Side-chain substitutions in a minibinder against a pentatricopeptide repeat protein

The target was pentatricopeptide repeat-containing protein At5g27270-like isoform X1, from Actinidia eriantha.

Target sequence: MLQAGKLRDAANIYECMLSSGVLPSFQTYSIVISVYGQGRNLNKAVEIFNMARSTGVSLDEKAYSNLICCYGKDGKGHEASHMFGKMQEEGMKPGKVSYNIMLNVYATAGLYGEATELFLSHGER

Starting minibinder, 63 residues: NKSSSSSSKKKKKIIKKLAQILEKLLDILDILIDAGDEPAIDMILEIAKMYIEEIKAFKKAAS

Predicted starting complex, target first:
Amino acid sequence: MLQAGKLRDAANIYECMLSSGVLPSFQTYSIVISVYGQGRNLNKAVEIFNMARSTGVSLDEKAYSNLICCYGKDGKGHEASHMFGKMQEEGMKPGKVSYNIMLNVYATAGLYGEATELFLSHGER
Amino acid sequence: NKSSSSSSKKKKKIIKKLAQILEKLLDILDILIDAGDEPAIDMILEIAKMYIEEIKAFKKAAS
């Protein structure tokens, strides 16, 4: 896991890129969402996510799972659930890692009914 | 008369090329973070800081 000062340095790379007229690739968006999410800067991570979607860039499961994890760490379990749904709406089939992240989010948020429903749904599929 | 416009356009091209190098460094950084290679992470971040400072210098000269 990257040290907090190094997370800020990585974010500065992105900020300098963007302010210099470089349009980020989908991989860059995914990396930077992860960087801001690990740094507990949820507002910025969401901003970048929305920007990527507005440019028509398809994000990968890594970007979605990092954002879901960040929502969970901020105590926003329902928002994490909404994002998990968006991932599926985009045609992605959540992998085991994404399901485990979501289960942990529900459990940590005390949303046990939702966690049980997800577990039973995942166990059948 | 157009000299100023041409110089500004050239500076914008240089800034953009330097910023494209930053994107490549970010791609490398992602790989190194996944690998947990902290000394290499430190080296890439120092290189990136150099390019960021160069970009800032070009922008400052243009203001």
């Amino acid at each position: 896991m990257l040290q907090a000062g190094k997370l800020r340095d990585a974010a500065n790379i992105y900020e300098c890129m963007l302010s210099s007229g470089v349009l980020p690739s989908f991989q860059t968006y995914s990396i930077v969402i992860s960087v801001y999410g690990q740094g507990r800067n949820l507002n910025k991570a969401v901003e970048i996510f929305n920007m990527a979607r507005s440019t028509g860039v398809s994000l990968d499961e890594k970007a979605y799972s990092n954002l879901i994890c960040c929502y969970g760490k901020d105590g926003k379990g329902h928002e994490a659930s909404h994002m998990f749904g968006k991932m599926q709406e985009e045609g992605m089939k959540p992998g085991k890692v994404s399901y485990n992240i979501m289960l942990n989010v529900y459990a940590t948020a005390g949303l046990y009914g939702e966690a049980t429903e997800l577990f039973l749904s995942h166990g059948e599929r | 008369n157009k000299s100023s416009s041409s110089s500004s356009k050239k500076k914008k091209k240089i800034i953009k090329k330097l910023a494209q190098i930053l994107e490549k460094l970010l791609d490398i950084l992602d790989i190194l973070i996944d690998a947990g290679d902290e000394p290499a992470i430190d080296m890439i971040l120092e290189i990136a800081k150099m390019y960021i400072e160069e970009i800032k210098a070009f922008k400052k000269a243009a203001s």

All structures and binding outcomes described here were computed predictions rather than measurements.

In the first round, changing the binder's glutamine 20 to leucine, glutamate 38 to alanine and aspartate 42 to glutamine appeared highly unfavorable to predicted binding, and the starting design remained the baseline. Asp42, on the binder's second helix, had formed a salt bridge with target Lys6, with Glu38 nearby, while Gln20 on the first helix had grazed target Val22. The variant could not be placed reliably, perhaps because both negative charges beside the lysine were gone.

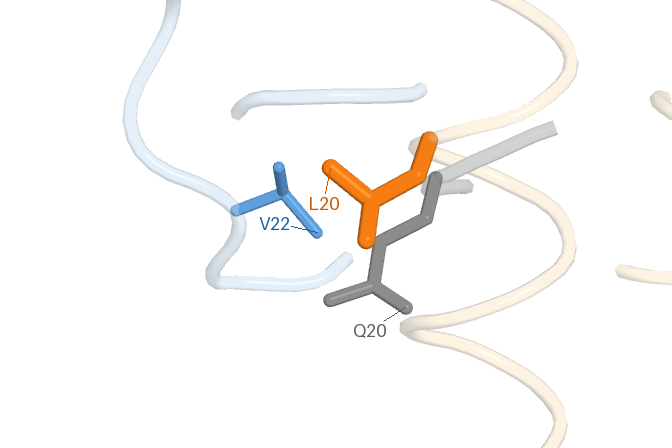
Glutamine 20 to leucine beside target Val22, with the old side chain gray, the new one orange and the target blue. These views use one predicted model apiece and draw its polar contacts as dashes; the text follows the consensus of the predictions, so the two can differ.

The second variant, with alanine 19 to proline, leucine 26 to methionine and lysine 59 to arginine, was predicted to bind far worse than the baseline. The original residues had met target Val22, Ile13 and Ile31, and Ser19 and Ser20, respectively. No dependable complex emerged. Proline, which lacks a backbone hydrogen-bond donor, may have disturbed the first helix.

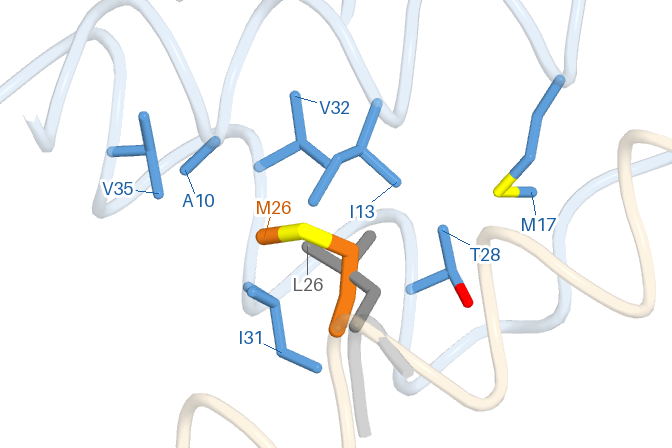
Leucine 26 to methionine, overlaid on the baseline pose near target Ile13, Met17 and Ile31.

For glutamate 23 to phenylalanine, leucine 29 to arginine and lysine 49 to leucine, computed affinity declined sharply, leaving the binding mode uncertain. The substitutions removed the groups that hydrogen-bonded to target Ser25 and Thr28 and paired with target Asp9, and put a charge where leucine had touched target Ala10. Any of these could have contributed.

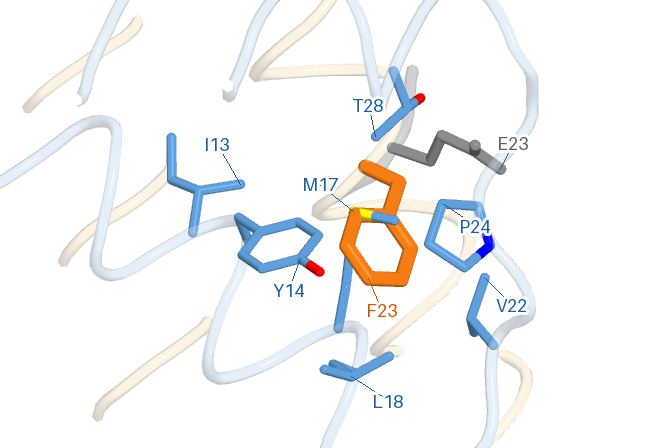
Glutamate 23 to phenylalanine, overlaid on the baseline pose near target Met17, Pro24 and Thr28.

With aspartate 27 to leucine introduced alone, predicted affinity rose, and the variant became the baseline. This first-helix aspartate had only skimmed target Gln27, Thr28 and Ile31, whereas leucine rested against the glutamine. Trading an unpaired charge for nonpolar surface probably helped, even though binder Lys59 lost its hydrogen bond to the backbone of target Ser19.

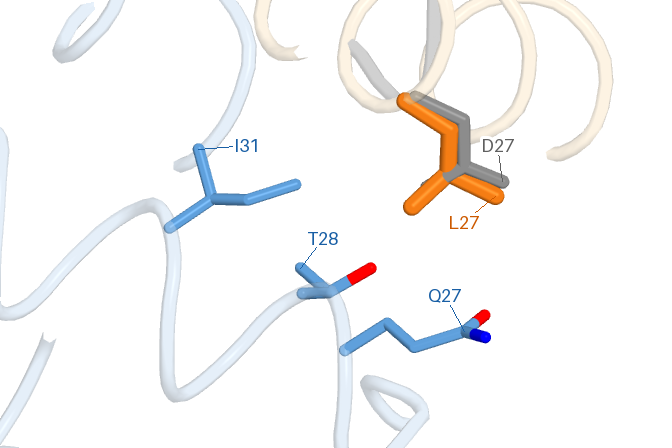
Aspartate 27 to leucine beside target Gln27, Thr28 and Ile31.

In round five, leucine 26 to valine, aspartate 30 to methionine and aspartate 34 to phenylalanine seemed strongly detrimental to modelled binding. Both aspartates had formed salt bridges with target Lys62. Their replacements reached target Val35 among other residues, while valine kept target Ile13 but exchanged Ile31 for Met17. The added hydrophobic contact apparently could not offset the lost charge pairs, the shorter side chain at 26, or both.

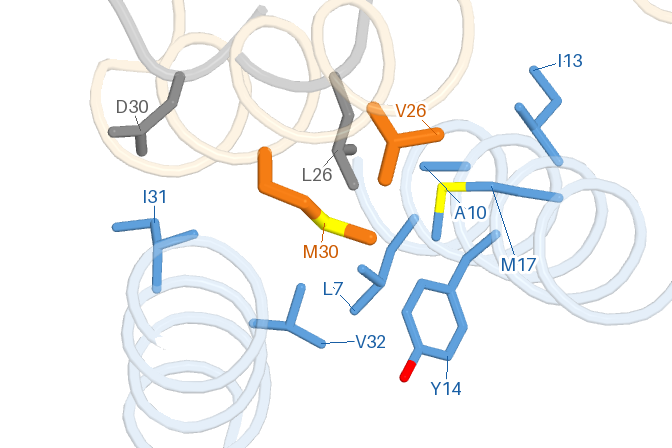
Leucine 26 to valine and aspartate 30 to methionine among target Ala10, Ile13, Met17 and Ile31.

The variant carrying glutamate 23 to alanine, leucine 29 to phenylalanine and glutamate 46 to asparagine was predicted to bind about as well as the baseline and was not retained. Alanine still touched target Met17 but gave up the hydrogen bonds to Ser25 and Thr28. Phenylalanine settled against target Ala10, and position 46 had no lasting partner. A gain and a loss may have cancelled.

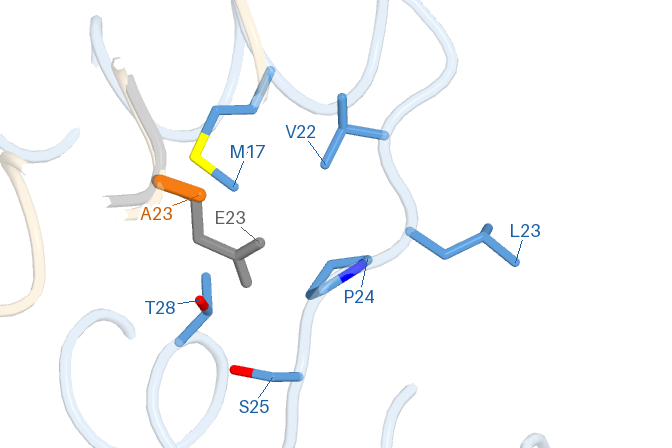
Glutamate 23 to alanine near target Met17, Ser25 and Thr28.

For isoleucine 33 to valine, aspartate 42 to tyrosine and lysine 59 to phenylalanine, expected affinity dropped steeply. The original residues had supplied contact with target Leu2, the salt bridge to Lys6 and hydrogen bonds to Ser19 and Ser20. No trustworthy structure resulted, but the aromatic replacements seemed poorly suited to those polar roles.

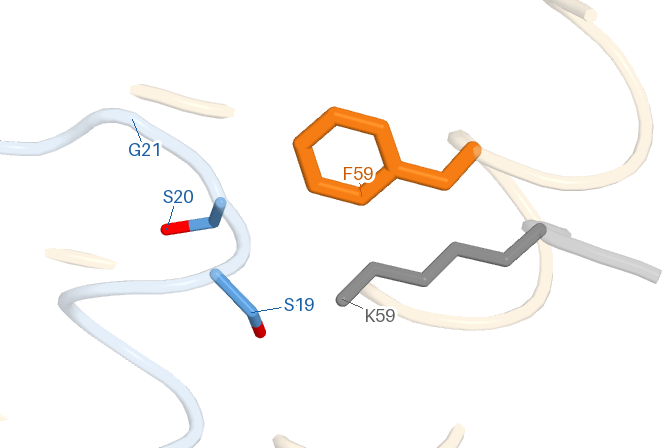
Lysine 59 to phenylalanine near target Ser19, Ser20 and Gly21.

With isoleucine 15 to methionine, lysine 16 to glutamate and leucine 26 to methionine in the first helix, predicted affinity fell greatly, and the binder's placement was unresolved. The first two positions had lain by target Ser20, and the third against target Ile13 and Ile31. Methionine at 26 had now accompanied two large losses, suggesting that it fitted less well than leucine, although it was never tested alone.

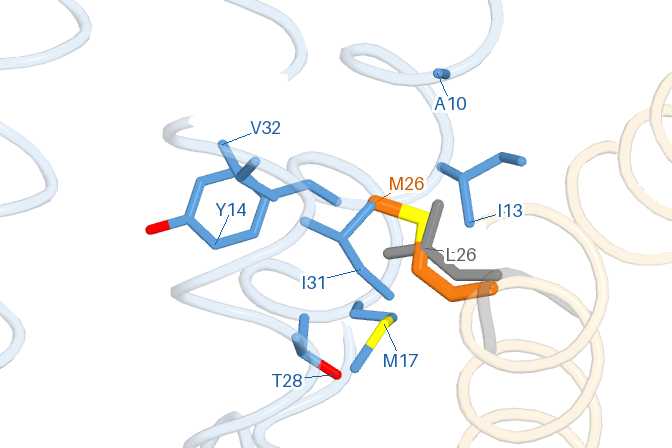
Leucine 26 to methionine among target Ala10, Ile13, Tyr14 and Ile31.

In round nine, glutamine 20 to leucine, leucine 27 to phenylalanine and lysine 59 to arginine appeared inconsequential for computed binding, and the baseline stood. Leucine leaned on target Val22, and phenylalanine covered target Gln27, Thr28 and Ile31. Arginine kept the hydrogen bonds to target Ser19 and Ser20 and added others to the backbone of Cys16 and Ser19. These richer contacts did not explain the unchanged outcome.

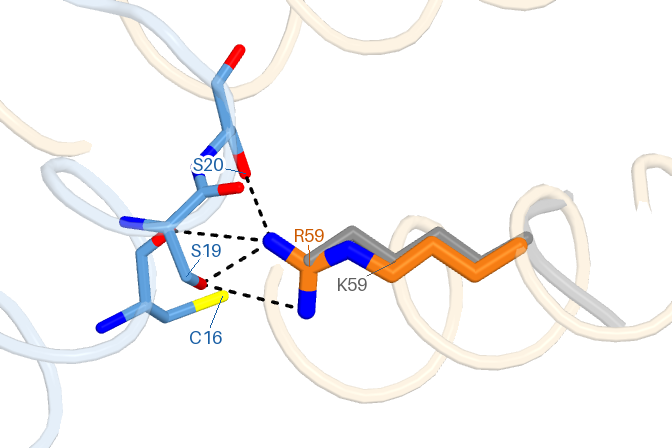
Lysine 59 to arginine beside target Cys16, Ser19 and Ser20.

The variant combining leucine 26 to valine, isoleucine 41 to leucine and leucine 45 to asparagine was a far poorer predicted binder, with no well-defined pose. On the binder's second helix, Ile41 had touched target Leu2, and Leu45 had lain along target Lys6 and Asp9. Shortening residue 26 and making residue 45 polar plausibly weakened packing from both helices.

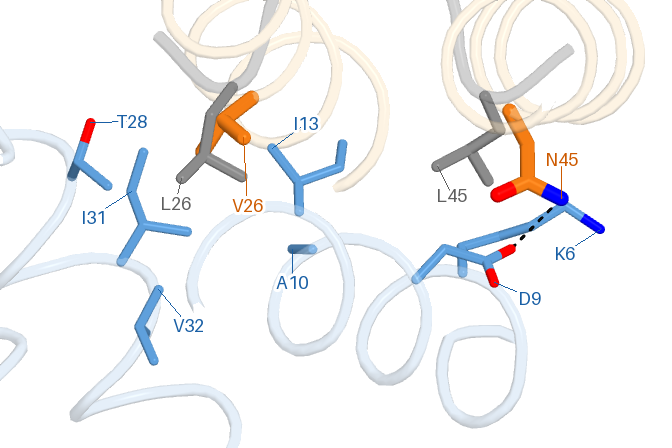
Leucine 26 to valine and leucine 45 to asparagine near target Lys6, Asp9, Ile13 and Ile31.

For isoleucine 33 to leucine alone, modelled affinity declined. Isoleucine had reached from the first helix to Leu2 in a target loop, whereas leucine found no stable partner, and binder Ile41 shifted from target Leu2 to Lys6. Because the two side chains are isomers, shape evidently mattered here beyond hydrophobicity.

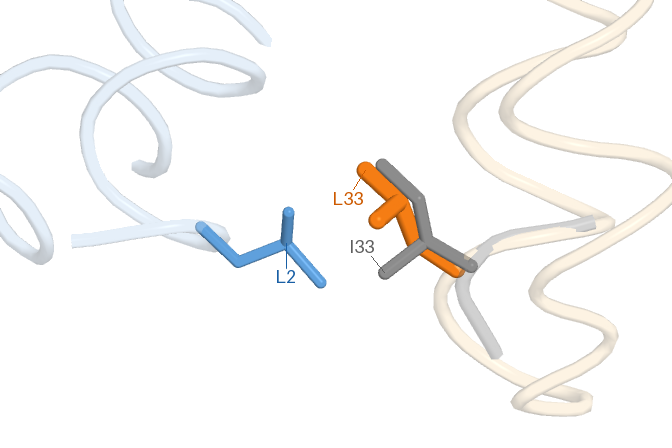
Isoleucine 33 to leucine near target Leu2.

With leucine 29 to phenylalanine, alanine 48 to glycine and alanine 62 to leucine introduced, predicted affinity rose, and all three joined Leu27 in the baseline. Where leucine had only brushed target Ala10 and Ile13, the larger ring spanned Leu2 and Ala10. Glycine loosened contact with target Ile13, and residue 62 stayed outside the interface. Binder Leu26 and Leu45 gained target Ala10, and binder Leu22 gained target Met17, although binder Leu27 and Ile41 drew away from their partners. The ring was a plausible cause, but it had brought no net gain in round six, so its companions may have mattered.

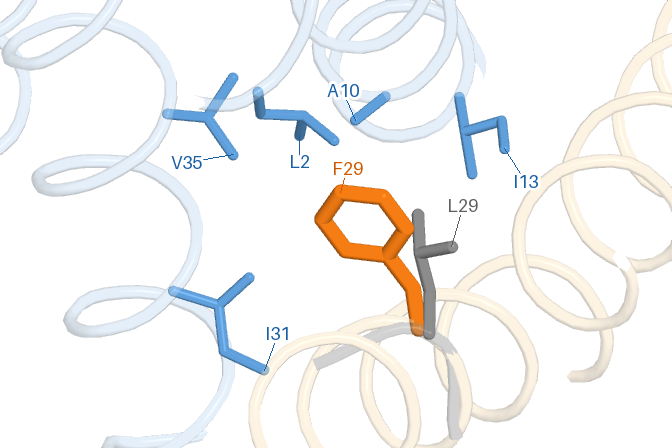
Leucine 29 to phenylalanine among target Leu2, Ala10 and Ile13.

In round thirteen, serine 8 to arginine, lysine 13 to arginine and glutamate 54 to glutamine seemed to make little difference to predicted binding and were set aside. None of these positions engaged the target consistently before or after.

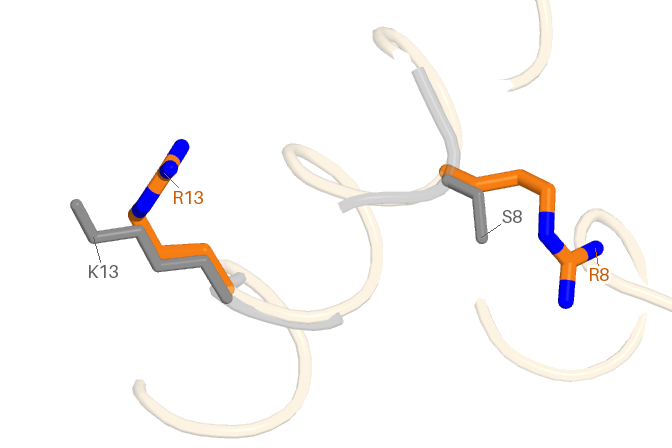
Serine 8 to arginine and lysine 13 to arginine, with no target residue close enough to draw.

The variant with alanine 19 to tyrosine, phenylalanine 29 to tyrosine and isoleucine 33 to valine was computed to bind far worse than the baseline. Binder positions 29 and 33 both lost target Leu2. Tyrosine at 19 met target Cys16, Met17 and Ser20 instead of Val22, while binder Ile15 and Lys59 lost their hold on that serine, suggesting that the bulky ring had crowded them out.

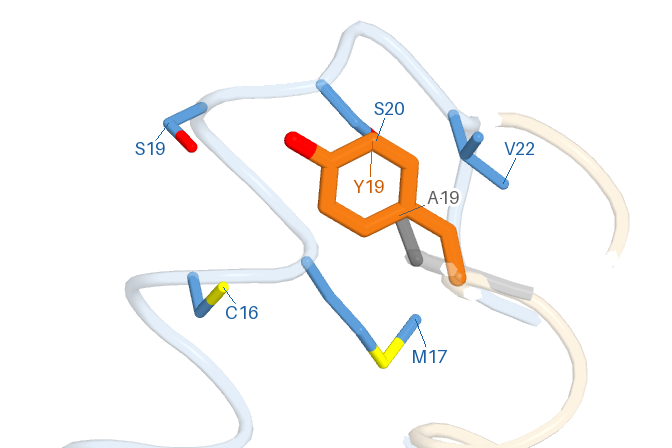
Alanine 19 to tyrosine among target Cys16, Met17, Ser20 and Val22.

For phenylalanine 58 to leucine, expected affinity held steady, and the baseline was kept. Neither side chain at this second-helix position made persistent contact with the target.

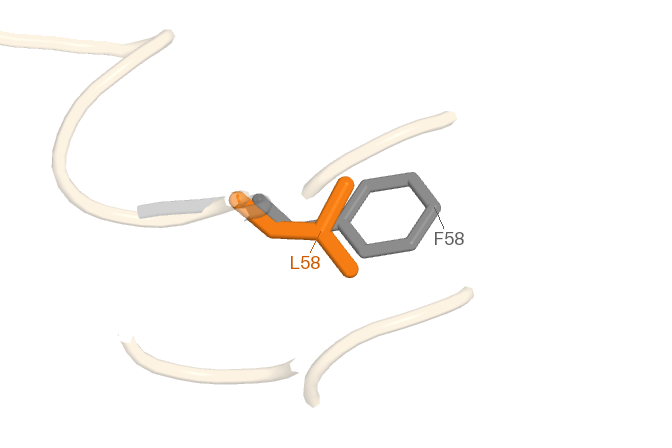
Phenylalanine 58 to leucine, with no target residue close enough to draw.

With glutamate 23 to tyrosine, leucine 27 to methionine and aspartate 30 to serine introduced, predicted affinity fell. Tyrosine kept a hydrogen bond to target Ser25 but lost those to its backbone and to Thr28. Serine still touched target Ile31 but could not form the salt bridge to Lys62. Methionine's closer contact with target Gln27 and Ile31 apparently did not compensate.

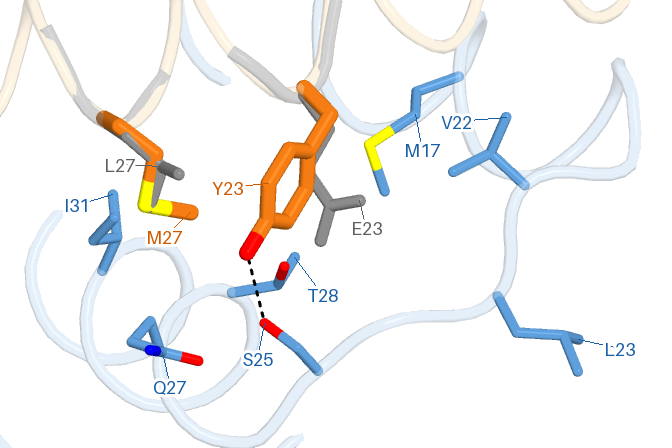
Glutamate 23 to tyrosine and leucine 27 to methionine near target Met17, Ser25, Gln27 and Ile31.

The best design was that of round twelve, which was predicted to bind far better than the start and had a confidently modelled interface. It carried aspartate 27 to leucine, leucine 29 to phenylalanine, alanine 48 to glycine and alanine 62 to leucine.

Final sequence: NKSSSSSSKKKKKIIKKLAQILEKLLLIFDILIDAGDEPAIDMILEIGKMYIEEIKAFKKALS

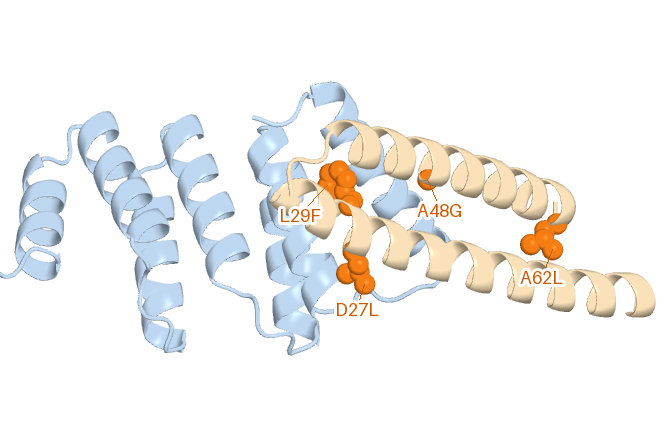
The final complex, with the target pale blue, the binder pale orange and side chains that differ from the start as orange spheres.

Overall, the predictions favored a hydrophobic center in which binder Leu22, Leu26, Leu45, Ile52 and Ile55 covered the target helix bearing Ala10, Ile13, Cys16 and Met17, while binder Phe29 and Ile33 held target Leu2. Single substitutions supported leucine over aspartate at 27 and isoleucine over leucine at 33; the other preferences were inferred from combined changes and contacts. Around that center, the favored binder offered acidic side chains at 38 and 42 to target Lys6 and at 30 to target Lys62, lysine at 49 to target Asp9, and lysine or arginine at 59 to target Ser19 and Ser20. Glutamate at 23 suited target Ser25 and Thr28, although alanine was tolerated in one combination. The predictions argued against trading salt bridges for nonpolar surface, placing proline or a bulky ring at 19, replacing leucine at 26 or 45, and adding polar groups at 29.